User: What is the target?

Model: It is the M subunit of a restriction endonuclease from Gammaproteobacteria, possibly just one domain of it.

User: The binder is a nanobody, and both chains are numbered sequentially, with no antibody numbering scheme.

Target: MNIKKLSEIMEVRAGHTFRGKAEDGSRNDGYKVVQIKDIREGGVDFSTLPFAAVELGKAKNILHSDDILIPLRGNRIEAALITLPNELPVITTNQIAILSAPRADVKSAYICWYLNSNEGRSQISRLKVGSVISNIGLKDLSNLPVPLPNLHTQIKIAKAYKNWISQKKILESLTNNGEKILDTFCTKLLREDP

Starting nanobody: QVQLVESGGGSAQPGGSLRLSCAVSGSTDNINRMGWFRQAPGKQRELVARIFRRSGMINYADSVKGRFTISRDNGWNTVYLQSNSLKPEDSAVYYCNVQVYDEDDLDLDDYWGQGTQVTVSS

A model of the two together, with the target as the first chain:
């Protein structure tokens, strides 16, 4: 198995450094911002993101499709593969690393799967510093060892991973719908009690 | 589906120039990025230049910065590589690459051309 440092196969950079809060609820245009709380189930729901507390043109490291976001803080680290179907510019914070610009023989979805796998999480856990809230240094993340099989194997793993992420999204939606139906029905019964 | 055809390769003297073109056919509405890669004999394929649709951001390999310029037409139907101040170490097969969002697969697909040879005499 060929093992490579993460920085040998992708660019590793931090997100934008904000002076205060990353989001600005009073804005109705500009960058959208991804924060750690927005990363769930291997992805980001871009339709729910708030506008960033920075003017257009003042931020660097705009996100692109095929980028991977990985939190640098927290006890549970979950990587997200980015797919941006529209033109609205999106950034993230300096608490999140941006993995981009993969080599020609590297599939980003494979890397994202690895980072979220049991082995990948174990390797990331070895980088954590701090006893209460764990932090990962950008340099240490850059040196993370990553197994790099041939591209054919990466593509197989990537397809299986993307299919599962899609299935998880459907299951989450069904669960949420079921909970809403139950609440609505039971609330009606409660309120119809003479 | 996307198909790519490279052109403009050939021979050059050290210090000379070549302009590579890549014609992109098929659906181009969902292009994420376009670029040029190269592969010399016995070496791995490496990035030369890449341009992103969303931001217009361009990445160049350090070995070509200041010498090569990537560009594209307004419709994203053609990507160009203007290769100036050519060196013998620039000799390689140059490949066009286009990454497209596939709505059917809900995934990003990479498409590659057949390659065009660039040879710089020593």
């Amino acid at each position: 198995m060929n093992i490579k440092k993460l920085s040998e196969i992708m660019e590793v950079r931090a997100g934008h450094t904000f002076r205060g809060k990353a989001e600005d609820g009073s804005r109705n245009d500009g960058y959208k911002v991804v924060q750690i709380k927005d990363i769930r189930e291997g992805g980001v729901d871009f339709s729910t993101l708030p506008f960033a507390a920075v003017e257009l043109g003042k931020a660097k490291n705009i996100l692109h499709s095929d980028d991977i976001l990985i939190p640098l803080r927290g006890n549970r680290i979950e990587a997200a593969l980015i797919t941006l179907p529209n033109e609205l510019p999106v950034i993230t914070t300096n608490q999140i690393a941006i993995l981009s610009a993969p080599r020609a023989d590297v599939k980003s979805a494979y890397i994202c799967w690895y980072l979220n796998s049991n082995e990948g999480r174990s390797q990331i856990s070895r980088l954590k510093v701090g006893s209460v809230i764990s932090n990962i240094g950008l340099k240490d993340l850059s040196n993370l060892p990553v197994p790099l099989p041939n591209l054919h194997t990466q593509i197989k793993i990537a397809k299986a991973y993307k299919n599962w992420i899609s299935q998880k999204k459907i299951l989450e939606s069904l669960t949420n719908n079921g909970e809403k139906i139950l609440d609505t029905f039971c609330t009606k019964l409660l309120r119809e009690d003479p | 589906q996307v198909q790519l055809v490279e052109s403009g390769g050939g021979s050059a003297q050290p210090g000379g120039s070549l302009r590579l073109s890549c014609a992109v056919s098929g659906s181009t509405d969902n292009i994420n990025r376009m670029g040029w890669f190269r592969q010399a004999p016995g070496k791995q394929r490496e990035l030369v230049a890449r341009i992103f649709r969303r931001s217009g951001m361009i990445n160049y390999a350090d070995s070509v910065k200041g010498r090569f310029t990537i560009s594209r037409d307004n419709g994203w139907n053609t990507v160009y590589l203007q290769s100036n101040s050519l060196k013998p170490e620039d000799s390689a097969v140059y490949y066009c690459n286009v990454q497209v969002y596939d709505e059917d697969d809900l995934d990003l697909d990479d498409y590659w051309g057949q390659g065009t040879q660039v040879t710089v005499s020593s």

Where is the site?

Model: It spans target residues 64–66, 81–89 and 101–109, largely loops with some strand, plus a helical stretch at 158–166. All structures and binding effects described here are predicted, not measured. Each round is compared with the template, the best design so far, which is initially the starting nanobody.

User: What does N32H do in the binder's CDR1?

Model: It underperforms in silico. Histidine replaces a small amide with a ring, but neither design has a reliable placement on the target, so contacts cannot explain the loss.

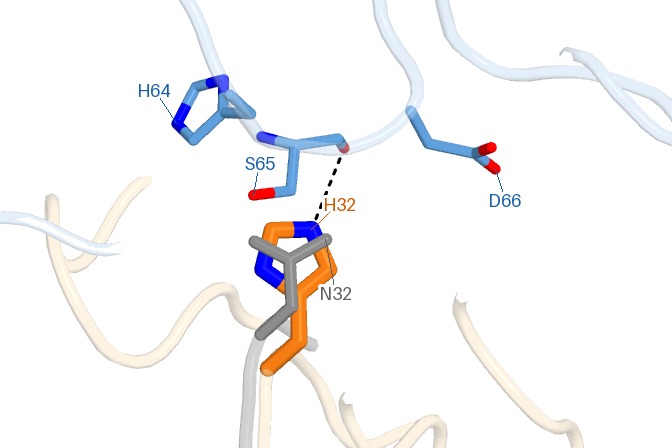
N32H near the target's His64, Ser65 and Asp66, with the old side chain gray, the new one orange and target residues blue. Dashes in these pictures mark polar contacts in a single prediction; some don't hold up in repeat predictions, and the text doesn't count them.

User: And F52L/S55K, in CDR2?

Model: The pair gives a predicted loss. It removes an aromatic ring and adds a long, positive side chain. The binding position remains uncertain, and neither change can be singled out.

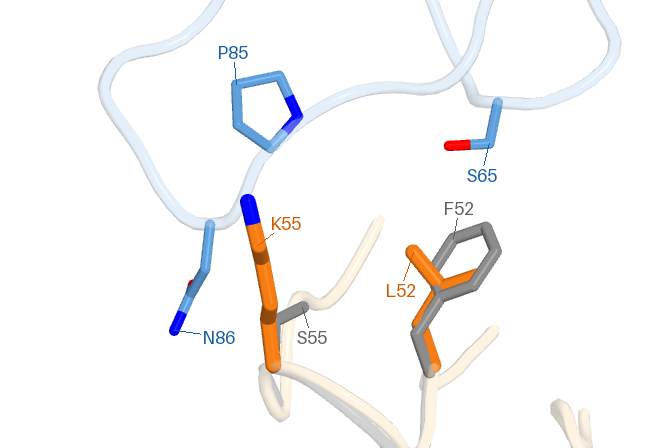
F52L/S55K with the target's Ser65, Pro85 and Asn86, the old binder overlaid on the new pose.

User: What about S55R alone?

Model: It is disfavored by the calculation. Again no dependable pose emerges, though the result suggests that a long, positive residue suits this position less than serine.

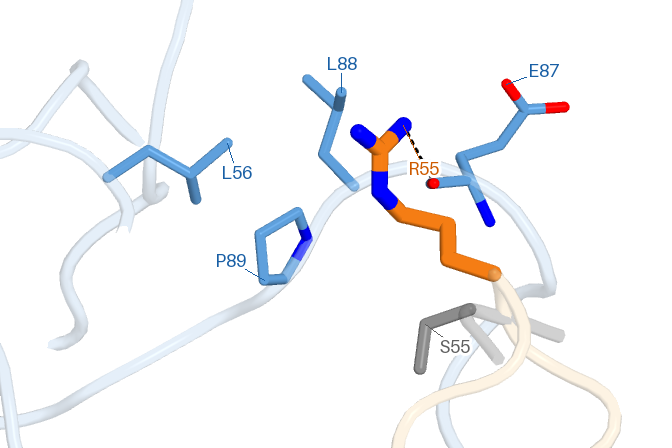
S55R with the target's Leu56, Glu87, Leu88 and Pro89, the old binder overlaid on the new pose.

User: How does Q99H fare in CDR3?

Model: The modelled interface improves, and this becomes the template. Where there was no trustworthy pose, the binder's His99 now rests against the target's Asp66. That contact may help the nanobody settle.

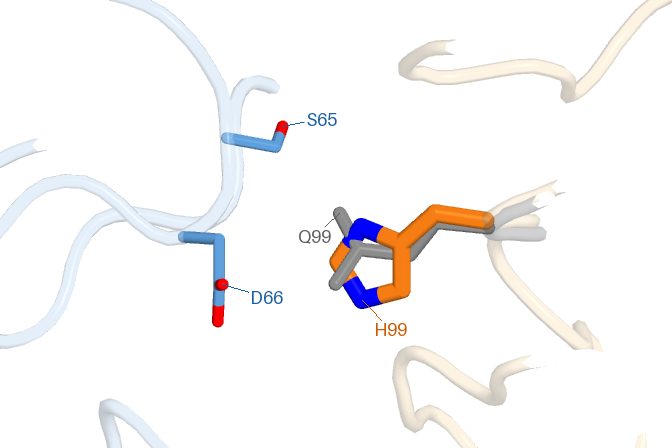
Q99H beside the target's Ser65 and Asp66.

User: Back in CDR2, what happens with F52A?

Model: There is a large predicted loss. The binder's Phe52 lies against the target's His64, and with alanine the pose becomes uncertain. A methyl group probably cannot replace the broad surface that one ring offers another.

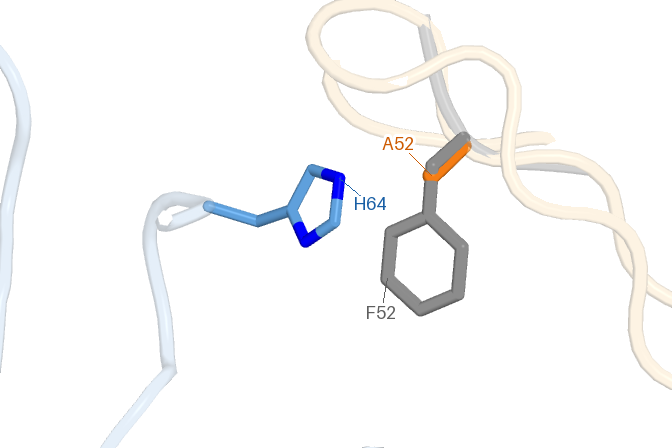
F52A and the target's His64, the variant overlaid on the earlier design's pose.

User: And F52V/Y101G, across CDR2 and CDR3?

Model: It underperforms badly in silico. The binder gives up Phe52 against the target's His64 and Tyr101 against the target's Thr83, and no reliable pose remains. Glycine may also loosen CDR3, but the two effects cannot be separated.

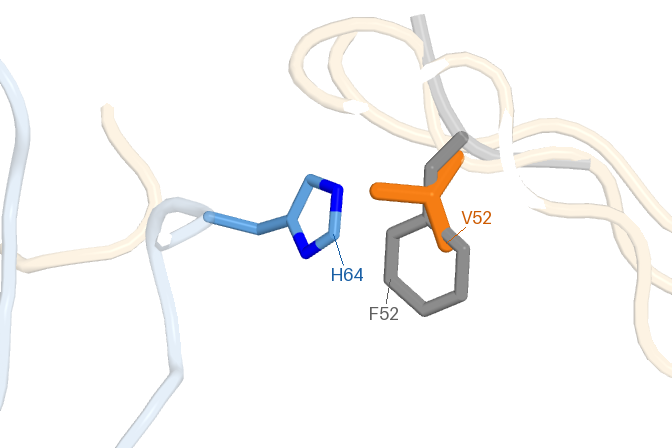
F52V and the target's His64, the variant overlaid on the earlier design's pose.

User: What does L108W do in CDR3?

Model: The modelled interaction gets much stronger, and the template now carries Q99H/L108W. Leucine touches the target's Ser65 and Asp66. Tryptophan keeps both, adds packing and a hydrogen bond with Thr83, and makes a backbone hydrogen bond to the target's Lys107. Its broad ring and polar NH plausibly suit this partly polar patch.

The charges rearrange too. The binder's Asp107 and Asp109 replace its Asp110 as salt-bridge partners of the target's Lys107. As possible costs, the binder's Arg33 loses its salt bridge to the target's Asp66, and Asp107 approaches that same negative residue.

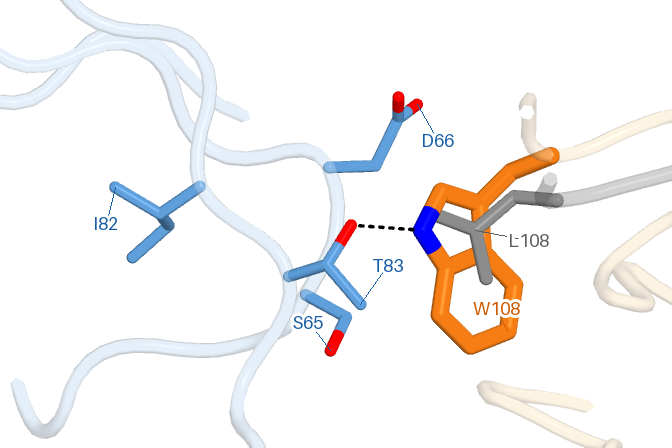
L108W among the target's Ser65, Asp66, Ile82 and Thr83.

User: And L106Q, nearby in that loop?

Model: The prediction is essentially unchanged, so the template stays. Both residues make a backbone hydrogen bond to the target's Lys162, which may explain why the side chain matters little.

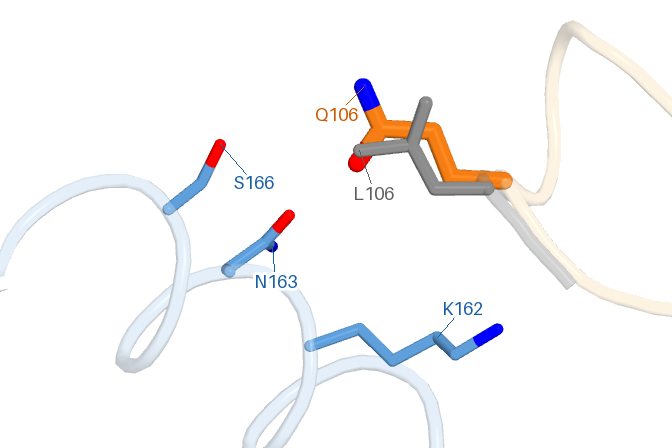
L106Q near the target's Lys162, Asn163 and Ser166.

User: How about R33K/F52L, in CDR1 and CDR2?

Model: The modelled interface deteriorates sharply. The binder's Arg33 grazes the target's Ser65, Asp66 and Pro102, while lysine brushes only Ser65 and Pro102. Leu52 still meets the target's His64, but the binder's Met57 no longer does. Poorer coverage of His64 could contribute, although neither change is isolated.

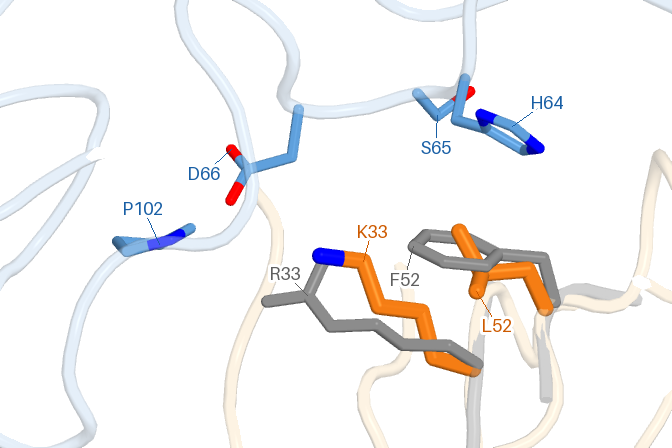
R33K/F52L with the target's His64, Ser65, Asp66 and Pro102.

User: What comes of S55A/L106Q?

Model: The calculation strongly disfavors it. The binder's Ser55 touches and hydrogen-bonds to the target's His64, whereas alanine, lacking a hydroxyl, only skims Ile62. Gln106 keeps its backbone bond to the target's Lys162 and adds a hydrogen bond to Ser166. Since L106Q alone is neutral, S55A is the likelier cause.

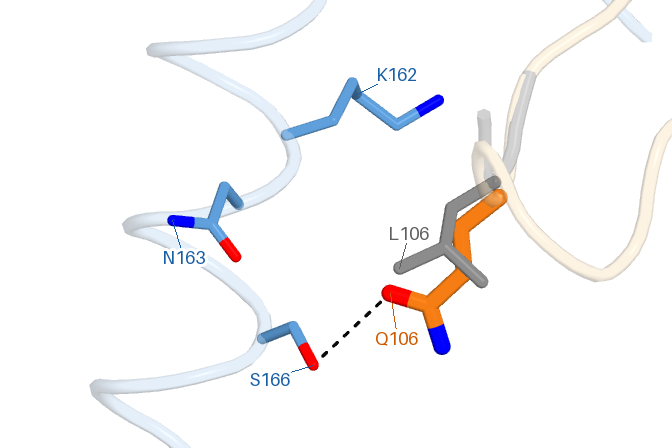
The L106Q change of this pair, near the target's Lys162, Asn163 and Ser166.

User: And Y101R in CDR3?

Model: It brings a large predicted loss. In this template the binder's Tyr101 only brushes the target's Thr83, and arginine brushes Thr83 and Leu84. The binder's Asp107 even moves away from the like-charged target Asp66. These contacts do not explain the result.

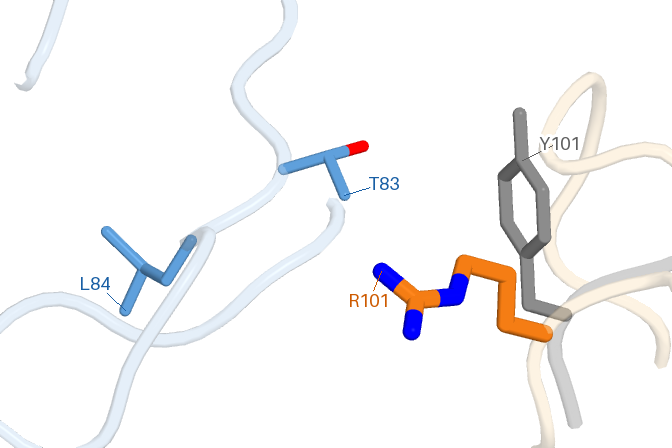
Y101R beside the target's Thr83 and Leu84.

User: What does N32Q do in CDR1?

Model: The modelled interaction gets much weaker. The binder's Asn32 sits against the target's Ser65 and hydrogen-bonds to its backbone, while glutamine leaves the pose uncertain. The amide is the same but one carbon farther out, suggesting that reach matters here.

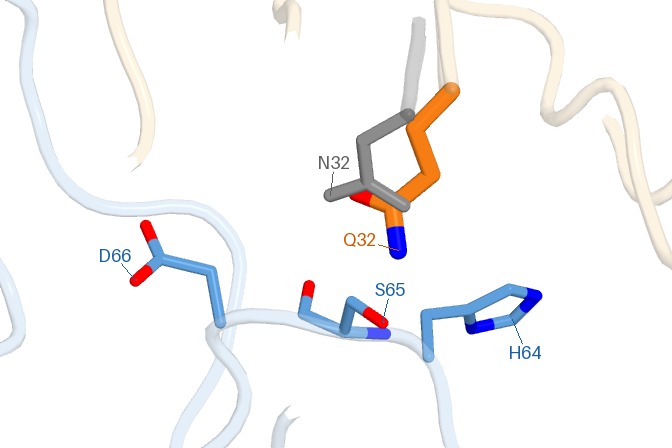
N32Q near the target's His64, Ser65 and Asp66.

User: And R33T, next door?

Model: This underperforms in silico. Arginine's light contacts with the target's Ser65, Asp66 and Pro102 vanish, and threonine makes no lasting ones. A long, positive side chain near Asp66 may help even without a salt bridge.

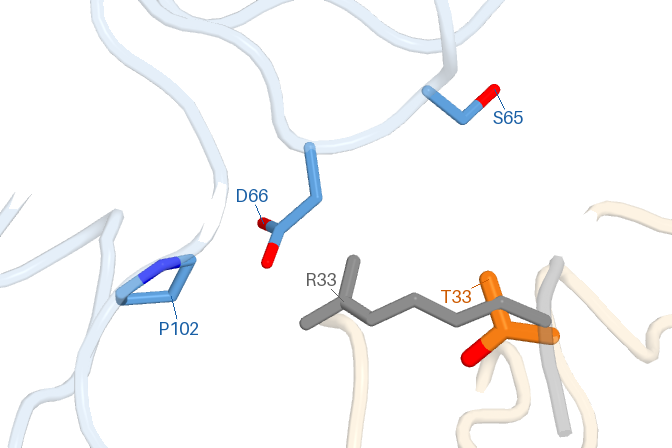
R33T with the target's Ser65, Asp66 and Pro102.

User: How does S55T/W108L fare?

Model: The predicted loss is large. Thr55 preserves serine's contacts with the target's His64, but Leu108 keeps none of tryptophan's. The binder's Asp107 also leaves the target's Lys107, Lys162 and Asp66. The binder's Arg33 regains its salt bridge to Asp66, and its Tyr101 packs and hydrogen-bonds with the target's Thr83, without making up the difference. Given the L108W round, losing tryptophan is the likely main cause, though threonine may contribute.

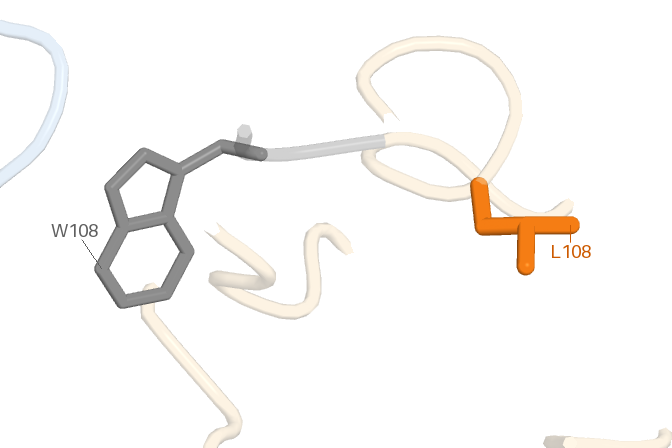
W108L, with the old binder overlaid on the new pose and no target residue close enough to draw.

User: What about R50V in CDR2?

Model: The calculation rates it about level, and the template stays. The binder's Arg50 leans on the target's Ala101, while valine has no persistent contact. The binder's Arg33 and framework Phe37 now press against the target's Pro102, and Phe37 also meets Arg103, which may compensate.

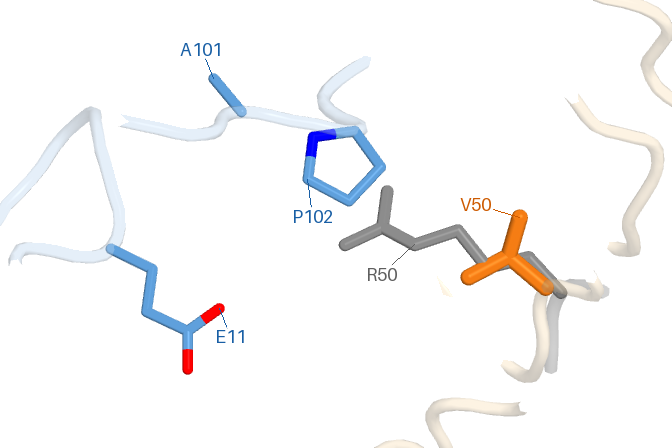
R50V with the target's Glu11, Ala101 and Pro102.

User: And R54W, also in CDR2?

Model: The modelled interface deteriorates. The binder's Arg54 lies along the target's Leu84 and Glu87 and hydrogen-bonds to the backbone of Asn86 and Leu88. Tryptophan covers Glu87, Leu88 and Pro89 but makes neither bond. This loop appears to prefer arginine's several hydrogen-bond donors to aromatic bulk.

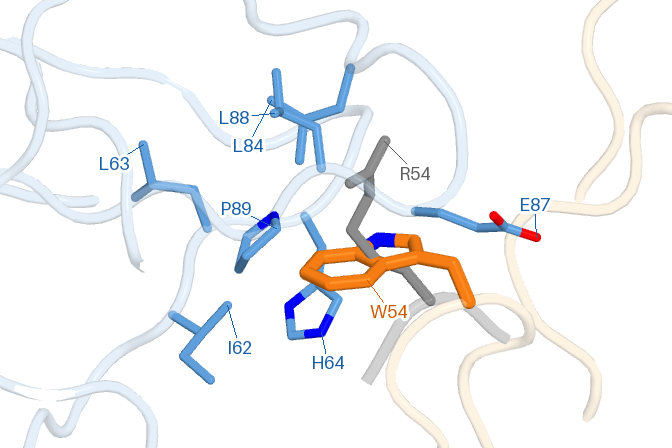
R54W among the target's Ile62, Leu63, His64, Leu84, Glu87, Leu88 and Pro89.

User: What does W108L/D109Y do in CDR3?

Model: It is disfavored by the calculation. Leu108 still touches the target's Ser65 and Asp66, but loses Thr83 and the backbone bond to Lys107. Tyr109 finds no stable partner, whereas aspartate forms a salt bridge with Lys107. The binder's Asp107 also leaves the target's Lys107 and Asp66, and its Leu106 loses the bond to Lys162.

In exchange, the binder's Arg33 pairs with the target's Asp66, Arg50 bonds to the backbone of Pro102, and Tyr101 meets Thr83. The looser hold of CDR3 on the two lysines probably outweighs these gains, and both changes may play a part.

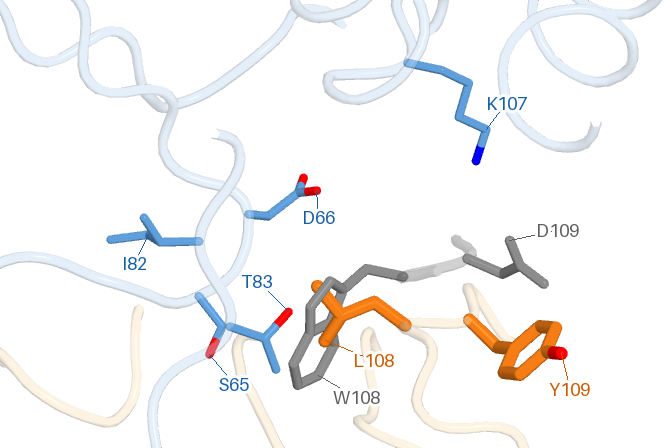
W108L/D109Y with the target's Ser65, Asp66, Ile82, Thr83 and Lys107.

User: And H99Q/D109N, in the same loop?

Model: It outperforms the template in silico and replaces it. Gln99, the starting residue, touches and hydrogen-bonds to the target's Asp66, just as His99 does in the template. Asn109 trades a salt bridge with the target's Lys107 for a hydrogen bond, and the binder's Arg33 recovers its salt bridge to Asp66. That pairing, or less crowding of negative charge in CDR3, may explain the gain, but neither change can take the credit alone.

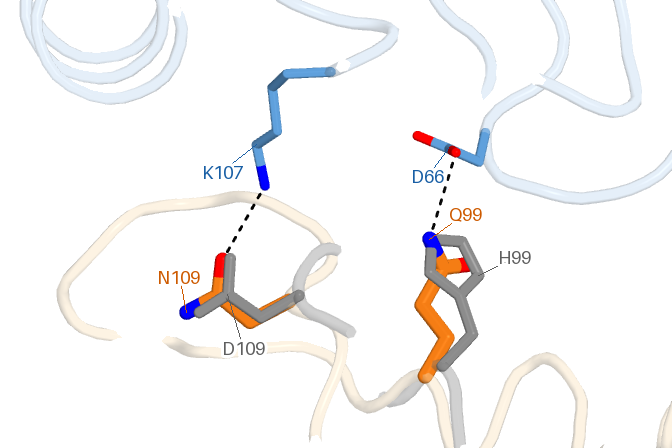
H99Q/D109N beside the target's Asp66 and Lys107.

User: Which design is best overall?

Model: That one. It differs from the start only by L108W/D109N, yet shows a large predicted gain and a confidently modelled interface.

Final nanobody: QVQLVESGGGSAQPGGSLRLSCAVSGSTDNINRMGWFRQAPGKQRELVARIFRRSGMINYADSVKGRFTISRDNGWNTVYLQSNSLKPEDSAVYYCNVQVYDEDDLDWNDYWGQGTQVTVSS

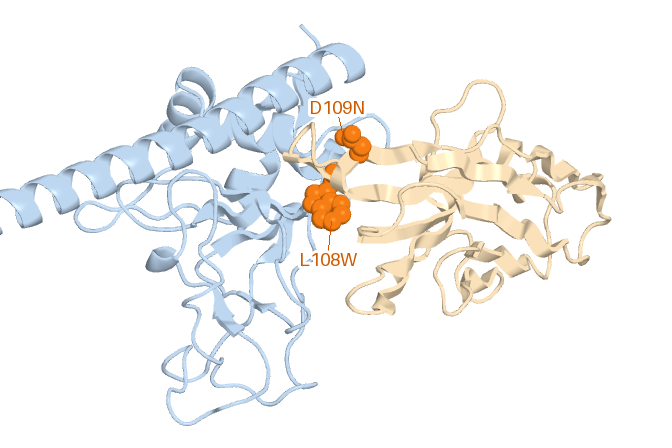
The whole final complex, target pale blue and binder pale orange, with side chains that differ from the start as orange spheres.

User: What does this target want from a binder?

Model: The predictions favor close coverage of the target's His64, Ser65 and Asp66. On the binder, that means aromatic Phe52 and a small hydroxyl at Ser55 for His64, supported by Met57, and the short amide of Asn32 for Ser65. Asp66 takes a positive Arg33 and a hydrogen-bonding glutamine or histidine at 99. The binder's Trp108 gives the largest predicted gain from a single change, spanning Ser65, Asp66 and Thr83, while its Arg54 bonds to the backbone of the neighboring target loop.

In the final model, the binder's Asp105 pairs with the target's Lys159, and its Asp107 with the target's Lys107 and Lys162. Neutral, polar Asn109 suffices beside Lys107, and the framework's Phe37 and Trp112 rest on the target's Ala104. Binder positions 50 and 106 tolerate valine and glutamine, respectively.

The calculations argue against shrinking the binder's Phe52 or Trp108, enlarging Asn32, shortening Arg33, replacing Arg54 with tryptophan, or putting alanine or a long, positive residue at 55. They also favor keeping Tyr101, although its contacts do not show why.